# Mutations in a minibinder directed at an AraC family regulator

The target is a protein, possibly a single domain, from an AraC family transcriptional regulator of Balneolaceae. The site is a mostly helical surface on which hydrophobic side chains lie among charged ones. The binder is a 66-residue helical miniprotein.

Target sequence: MKRQPELPIDSAYETLESNLKTIDRVSEWAEFCNYTSSKKFSRLFRNRYGVRPIVIIKKLKLRIATALLMENDLSSFEIAREIGKRDEQALYHFFVQQTGNSPSFYRKKIREKCQAKKQEKKTTE

Starting binder sequence: MSEKEKLERLIKSIRKAIKSGDELKARELLGEFFDAARQMPDYDPSEVRRLLRLFRLVIEEKFEDQ

Modelled complex:
Amino acid sequence: MKRQPELPIDSAYETLESNLKTIDRVSEWAEFCNYTSSKKFSRLFRNRYGVRPIVIIKKLKLRIATALLMENDLSSFEIAREIGKRDEQALYHFFVQQTGNSPSFYRKKIREKCQAKKQEKKTTE
Amino acid sequence: MSEKEKLERLIKSIRKAIKSGDELKARELLGEFFDAARQMPDYDPSEVRRLLRLFRLVIEEKFEDQ
Repeated sequence: MKRQPELPIDSAYETLESNLKTIDRVSEWAEFCNYTSSKKFSRLFRNRYGVRPIVIIKKLKLRIATALLMENDLSSFEIAREIGKRDEQALYHFFVQQTGNSPSFYRKKIREKCQAKKQEKKTTE
Repeated sequence: MSEKEKLERLIKSIRKAIKSGDELKARELLGEFFDAARQMPDYDPSEVRRLLRLFRLVIEEKFEDQ
């Protein structure tokens, strides 16, 4: 029975992007990269990139969730599932921890910024 | 030095600048990497875009308010 080898640390980000709905913890990311030790994975990642892996997980999920909020095509539950959160409550908690605001408030704030930019262009000629 | 080797050296330099806390250098080198990579048609554009996304997240964390 053959074991799959540890992926190079330079492959880790691609693995995260491809499995974002499933990876929520550093231990899960390490496992997808075939590391039995999440401590080793974290050390290699920090040495390579200078930041903790959990930070990259959270920043990527936040970036994707905010993009989905801007499109306004998905419910909060659907957005939660797209970034691997269990439900609307988990999404709410995540956004408050990351941004200080609820998803609904953040969606309104984003739309107000977009509308202000369009009005500025019209008034400045 | 081959053009591919130049890109790999730029990647290493970006990682060093980020690790040392030199934001100005990291952003300058990232711009140089992007410009050099656009001029090399044989370099994998998906890999280039992936590295840019990762390094932007890293720079945001290291040097910007959250």

Binder helix 3 initially lies against target Tyr13, Tyr49, Val51, Val55, Ile56 and Leu60, and forms salt bridges with target Glu14, Glu17, Lys59 and Arg63. Helix 1 reaches target Asp10 and Arg48.

All structures and binding effects here are computed and would need confirming by experiment. Each trial mutates the binder and is compared with the baseline, the best design up to that point.

## Trial 1: p.Glu60Ile/p.Glu61Tyr

Variant p.Glu60Ile/p.Glu61Tyr is predicted to lower affinity sharply and is discarded. In helix 3, binder Glu60 pairs with target Arg63, while Glu61 pairs with target Lys59 and rests against Val51 and Val55. The variant has no reliable bound model. Removing both acids from a basic patch may be responsible, but the two effects cannot be separated.

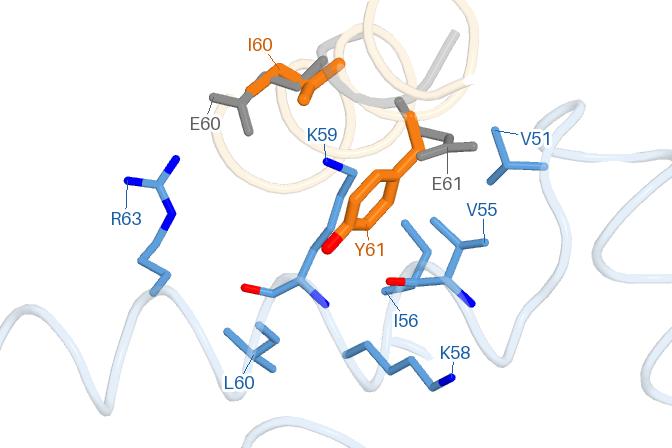
p.Glu60Ile/p.Glu61Tyr laid onto the baseline pose near target Val51, Val55, Lys59 and Arg63, with old side chains gray, new ones orange and target residues blue. In every panel, a dashed line is a polar contact in that particular model; the text follows the consensus of the predictions, so the two can differ.

## Trial 2: p.Phe55Leu

p.Phe55Leu appears inconsequential for predicted binding, so the baseline stands. Binder Phe55, in helix 3, only grazes target Tyr49, whereas leucine packs against it. Elsewhere, binder Glu8 gains a salt bridge to target Arg48 but approaches the like-charged Asp10. Either hydrophobic side chain seems adequate at position 55.

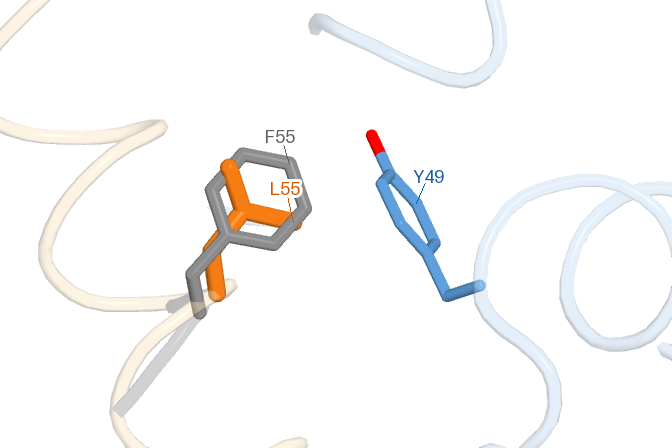
p.Phe55Leu beside target Tyr49.

## Trial 3: p.Arg15Ser/p.Leu57Arg

The p.Arg15Ser/p.Leu57Arg variant is expected to bind much worse and is dropped. Binder Arg15, in helix 1, pairs with target Asp10 and lies against Arg48. Binder Leu57, in helix 3, sits among target Tyr13, Ile56, Lys59 and Leu60. No dependable complex emerges, perhaps because a charge enters this largely hydrophobic site, although losing Arg15 could also contribute.

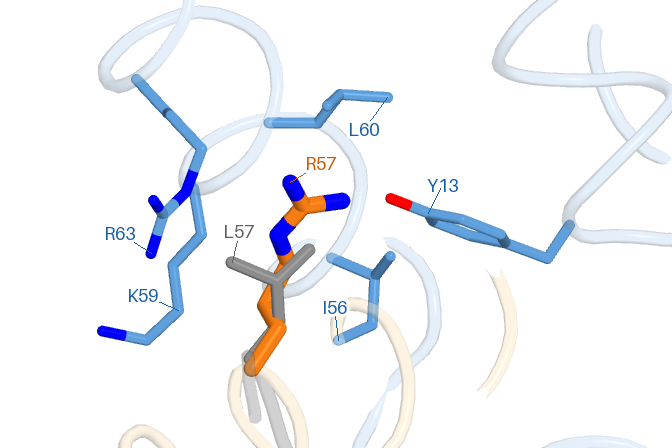
p.Leu57Arg laid onto the baseline pose among target Tyr13, Ile56, Lys59 and Leu60.

## Trial 4: p.Leu54Thr

The computed outcome of p.Leu54Thr for target engagement is a large loss, and leucine stays. Binder Leu54 projects from helix 3 onto target Tyr13, Tyr49 and Ile56. With threonine, the binder cannot be placed with confidence. A shorter, more polar side chain probably leaves this aromatic-lined surface poorly covered.

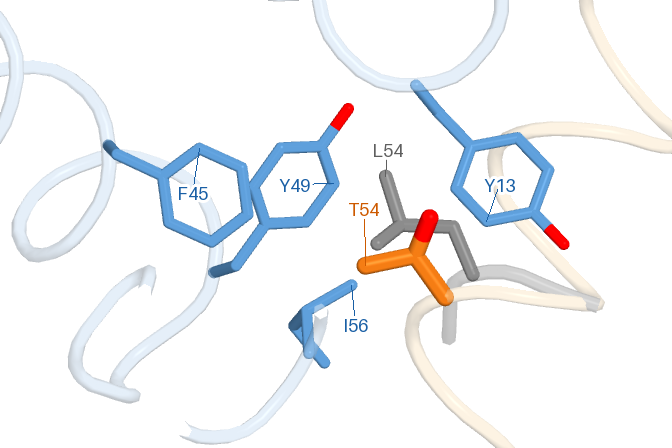
p.Leu54Thr among target Tyr13, Phe45, Tyr49 and Ile56.

## Trial 5: p.Leu57Ala

Variant p.Leu57Ala is modelled as strongly affinity-lowering and is not kept. Alanine offers only a methyl group where binder Leu57 spans target Tyr13, Ile56, Lys59 and Leu60, and the binding mode becomes uncertain. This single mutation suggests that the packing supplied by leucine matters in itself.

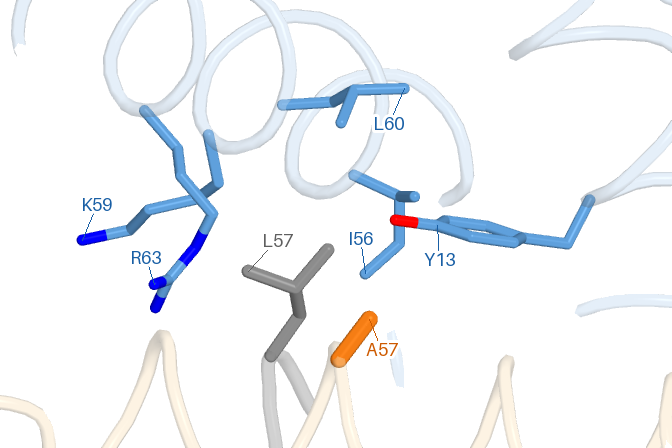
p.Leu57Ala facing target Tyr13, Ile56, Lys59 and Leu60.

## Trial 6: p.Glu61His

p.Glu61His appears beneficial to predicted binding and becomes the baseline. Binder His61 still packs against target Val55 and Lys59, but gives up the glutamate's Val51 contact and Lys59 salt bridge. A mostly neutral ring may suit this partly nonpolar edge better than an acid. Helix 1 contacts also change: binder Glu8 and Ile11 engage target Arg48, Arg15 withdraws from that like charge, and Glu8 nears target Asp10.

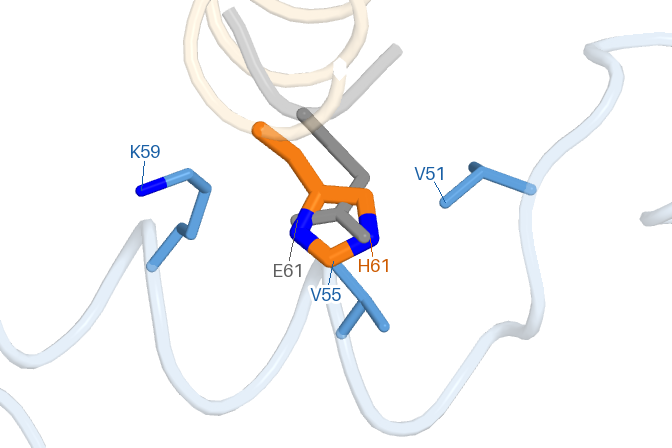
p.Glu61His near target Val51, Val55 and Lys59.

## Trial 7: p.Phe55Asn/p.Asp65Asn

The p.Phe55Asn/p.Asp65Asn variant is predicted to bind far more weakly and is set aside. In the current baseline, binder Phe55 rests on target Tyr49, and Asp65, at the end of helix 3, pairs with target Lys59. The asparagines remove a hydrophobic surface and a complementary charge together, and either could explain the absence of a reliable complex.

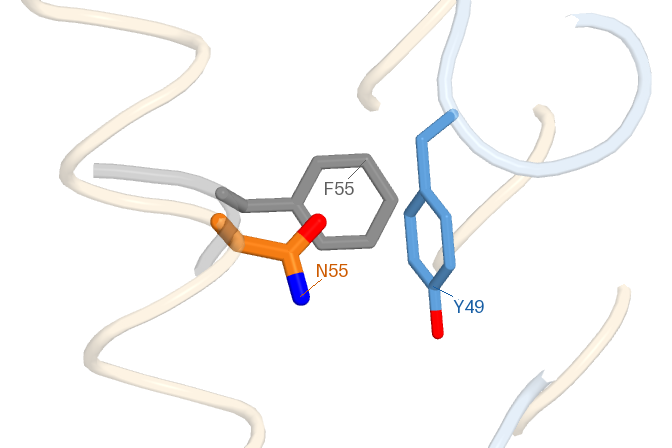
p.Phe55Asn beside target Tyr49.

## Trial 8: p.Val58Glu

For p.Val58Glu, the modelled outcome is a severe loss of engagement, leaving the baseline unchanged. Binder Val58, in helix 3, contacts Val51 in a target loop. Glutamate yields no convincing bound structure, plausibly because shielding a carboxylate from water against a nonpolar partner is costly.

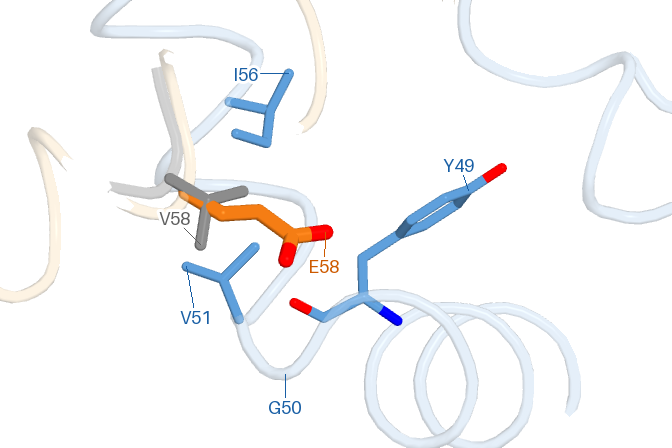
p.Val58Glu laid onto the baseline pose near target Tyr49, Val51 and Ile56.

## Trial 9: p.Arg15Glu/p.Arg50Ile

Variant p.Arg15Glu/p.Arg50Ile is computed to be affinity-lowering and is discarded. Binder Arg15 now hydrogen-bonds to the target Asn47 backbone and touches Tyr49; Glu15 instead pairs with Arg48. In helix 3, Ile50 gives up the arginine's salt bridge to target Glu14 and packs against Tyr13 and Glu14. The new contacts do not appear to compensate, though neither mutation can be singled out.

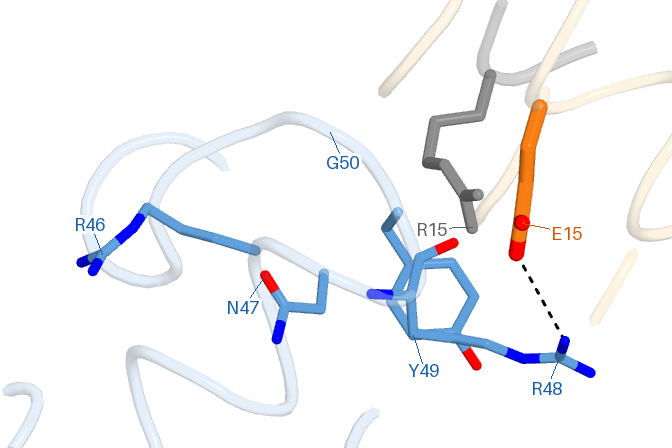
p.Arg15Glu near target Asn47, Arg48 and Tyr49.

## Trial 10: p.Glu47Gln/p.Val58Ile

p.Glu47Gln/p.Val58Ile appears beneficial to modelled binding, and both mutations enter the baseline. Binder Ile58 keeps the target Val51 contact and also reaches Tyr49. Binder Glu47, in helix 3, has no stable partner, while Gln47 brushes target Asp10. Fuller packing and less negative charge near an acid are both plausible causes.

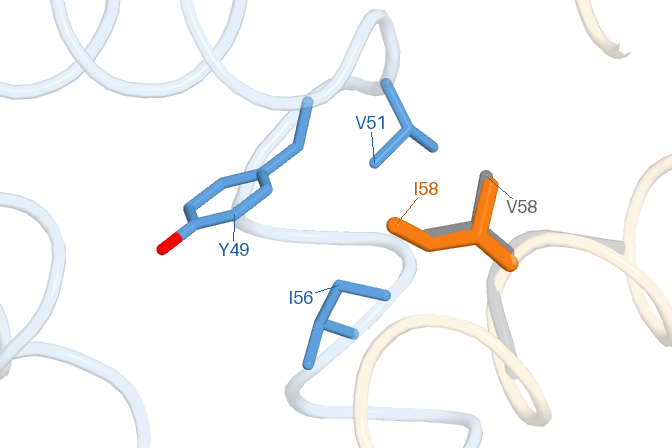
p.Val58Ile among target Tyr49, Val51 and Ile56.

## Trial 11: p.Glu60Arg

The p.Glu60Arg variant is expected to bind the target much worse, so glutamate is retained. The mutation replaces the salt bridge from binder Glu60 to target Arg63 with facing positive charges. Repulsion is a likely reason why no trustworthy complex is obtained.

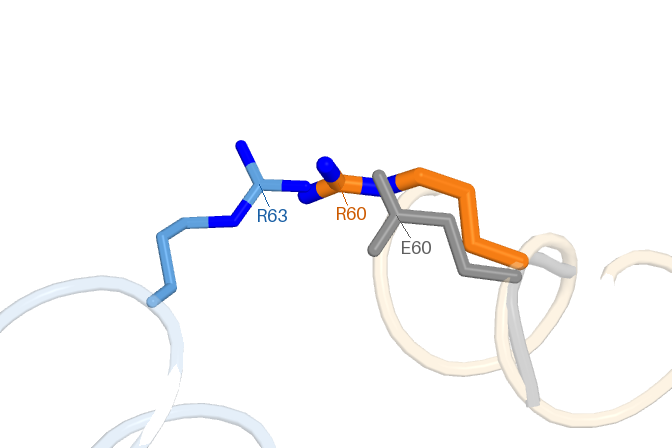
p.Glu60Arg laid onto the baseline pose opposite target Arg63.

## Trial 12: p.Arg15Trp

The predicted outcome of p.Arg15Trp is a loss of engagement, and it is not adopted. Binder Trp15 packs against target Arg48 and Tyr49 but lacks the arginine's Asn47 backbone hydrogen bond and Gly50 contact. Binder Glu8 and Ile11 also lose hold of target Arg48, although Arg50 gains contacts with target Tyr13 and Glu17. Aromatic bulk seems a poor substitute for a flexible hydrogen-bond donor here.

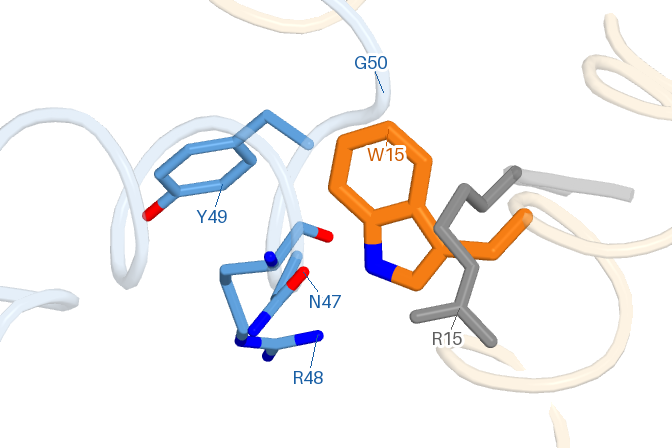
p.Arg15Trp beside target Asn47, Arg48, Tyr49 and Gly50.

## Trial 13: p.Ile58Met

Variant p.Ile58Met is predicted to be strongly affinity-lowering and is dropped. Binder Ile58 fits against target Tyr49 and Val51, whereas methionine leaves the bound arrangement unresolved. Since valine and isoleucine both work in the models, this site may need a compact, β-branched shape as well as hydrophobicity.

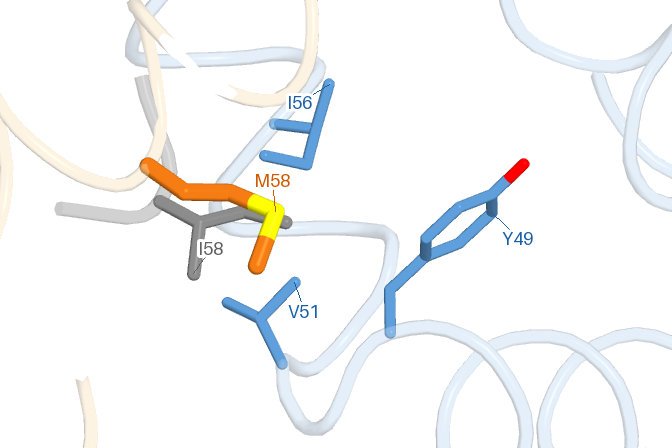
p.Ile58Met near target Tyr49, Val51 and Ile56.

## Trial 14: p.Leu57Phe

p.Leu57Phe appears highly detrimental to computed binding, and leucine remains. Both binder side chains touch target Tyr13, Ile56, Lys59, Leu60 and Arg63, so these contacts do not explain the result. Binder Leu51, Leu54 and Ile58 gain packing, but His61 leaves target Val55 and Asp65 loses its Lys59 salt bridge. The larger ring may displace the end of helix 3.

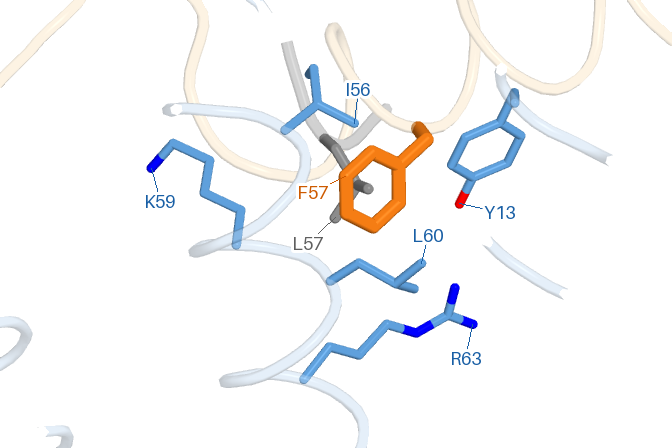
p.Leu57Phe among target Tyr13, Ile56, Lys59, Leu60 and Arg63.

## Trial 15: p.Glu60Lys

The p.Glu60Lys variant is modelled to bind far worse and is discarded. Lysine cannot maintain the salt bridge between binder Glu60 and target Arg63, and no reliable placement is found. The agreement with p.Glu60Arg points to charge, more than side-chain shape, as the problem.

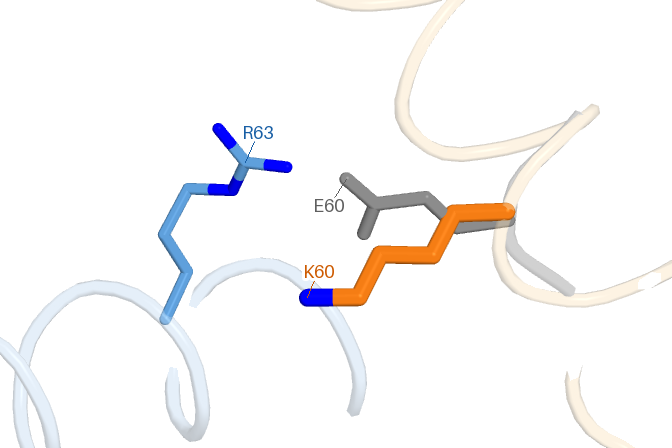
p.Glu60Lys laid onto the baseline pose opposite target Arg63.

## Trial 16: p.Arg50Val

The computed outcome of p.Arg50Val is improved engagement, making it the baseline. Binder Val50 forfeits the salt bridge to target Glu14 but packs against both Glu14 and Tyr13. Binder Leu51 gains target Asp10 and Leu54 gains Phe45, while Arg53 loses Tyr13 and Leu57 loses Ile56. A smaller side chain may let this part of helix 3 settle more favorably.

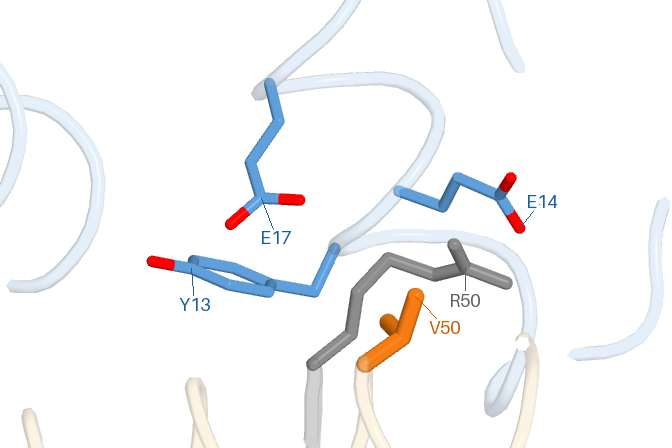
p.Arg50Val near target Tyr13, Glu14 and Glu17.

## Trial 17: p.Ala37Ile

Variant p.Ala37Ile is expected to lower affinity greatly and is not carried forward. Binder position 37, in helix 2, has no stable target contact with either residue. However, binder Glu8 and Ile11 release target Arg48, and Arg15 moves from target Gly50 toward that like-charged arginine. The added bulk may disturb helix 1 indirectly through the binder's own packing.

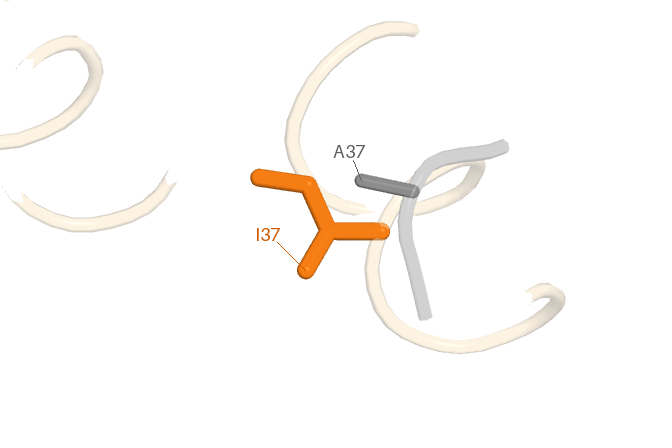
p.Ala37Ile with the baseline binder laid onto the new pose and no target residue close enough to draw.

## Trial 18: p.Ser46Lys/p.Val50Ala

p.Ser46Lys/p.Val50Ala appears beneficial to predicted binding and becomes the baseline. Binder Ser46 has no steady partner, but Lys46 reaches target Glu14 and forms a salt bridge. One turn along helix 3, Ala50 keeps the Glu14 contact and loses Tyr13. The pair may restore charge pairing while keeping position 50 small, although neither mutation is tested alone.

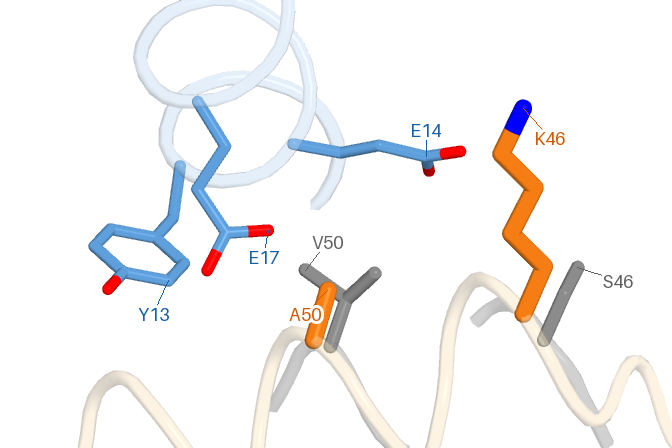
p.Ser46Lys/p.Val50Ala near target Tyr13, Glu14 and Glu17.

## Trial 19: p.Ile14Met/p.Phe34Gly

The p.Ile14Met/p.Phe34Gly variant is predicted to bind worse, and the baseline stands. Neither binder position 14, in helix 1, nor 34, in helix 2, steadily touches the target before or after mutation, so contacts offer no explanation. Glycine's low helix propensity or altered internal packing could weaken the fold.

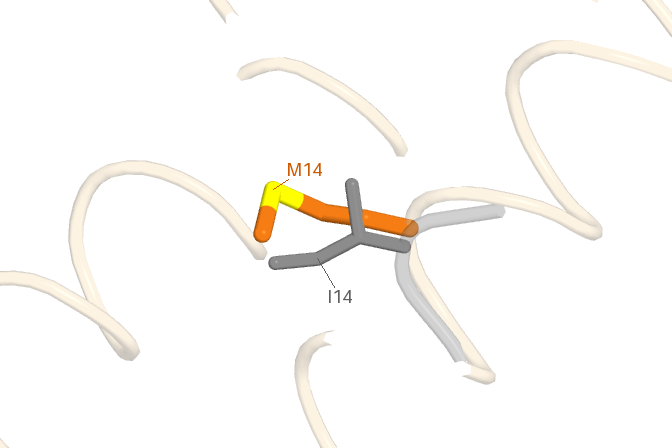
p.Ile14Met, with no target residue close enough to draw.

## Final design and what the predictions favor

The best design comes from trial 18 and carries p.Ser46Lys/p.Glu47Gln/p.Arg50Ala/p.Val58Ile/p.Glu61His. Its interface is modelled with confidence, and its predicted binding is far better than that of the starting design.

Final binder sequence: MSEKEKLERLIKSIRKAIKSGDELKARELLGEFFDAARQMPDYDPKQVRALLRLFRLIIEHKFEDQ

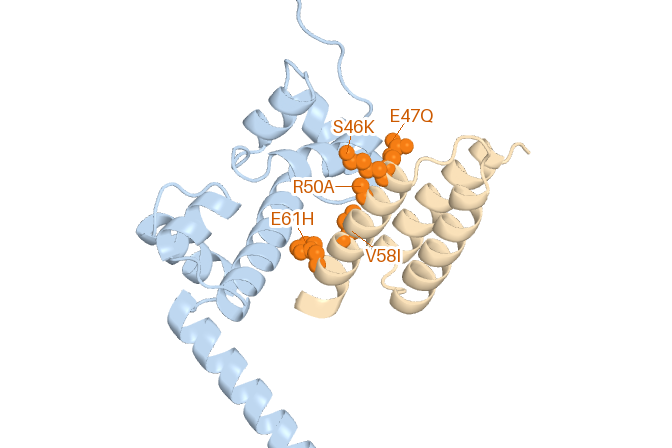
The final complex, with the target pale blue, the binder pale orange and side chains that differ from the start as orange spheres.

The predictions favor a closely fitted aliphatic core on binder helix 3. Leu54 covers target Tyr13, Phe45, Tyr49 and Ile56; Leu57 meets target Tyr13, Ile56 and Leu60; and β-branched Ile58 lies against target Tyr49 and Val51. Binder position 55 accepts phenylalanine or leucine.

Around this core, they favor an acid at binder position 60 opposite target Arg63, histidine at 61 against target Val55 and Lys59, and arginine at 15 reaching the target Asn47 backbone. A small residue at binder position 50 is preferred, with Lys46 pairing with target Glu14. Binder Glu8, Arg53 and Asp65 also form salt bridges, to target Arg48, Glu17 and Lys59 respectively, though none is tested alone.

The models disfavor a short polar residue at binder position 54, a much smaller or larger one at 57, glutamate or methionine at 58, and positive charge at 60. They also argue against added bulk at position 37, even though it lies away from the target.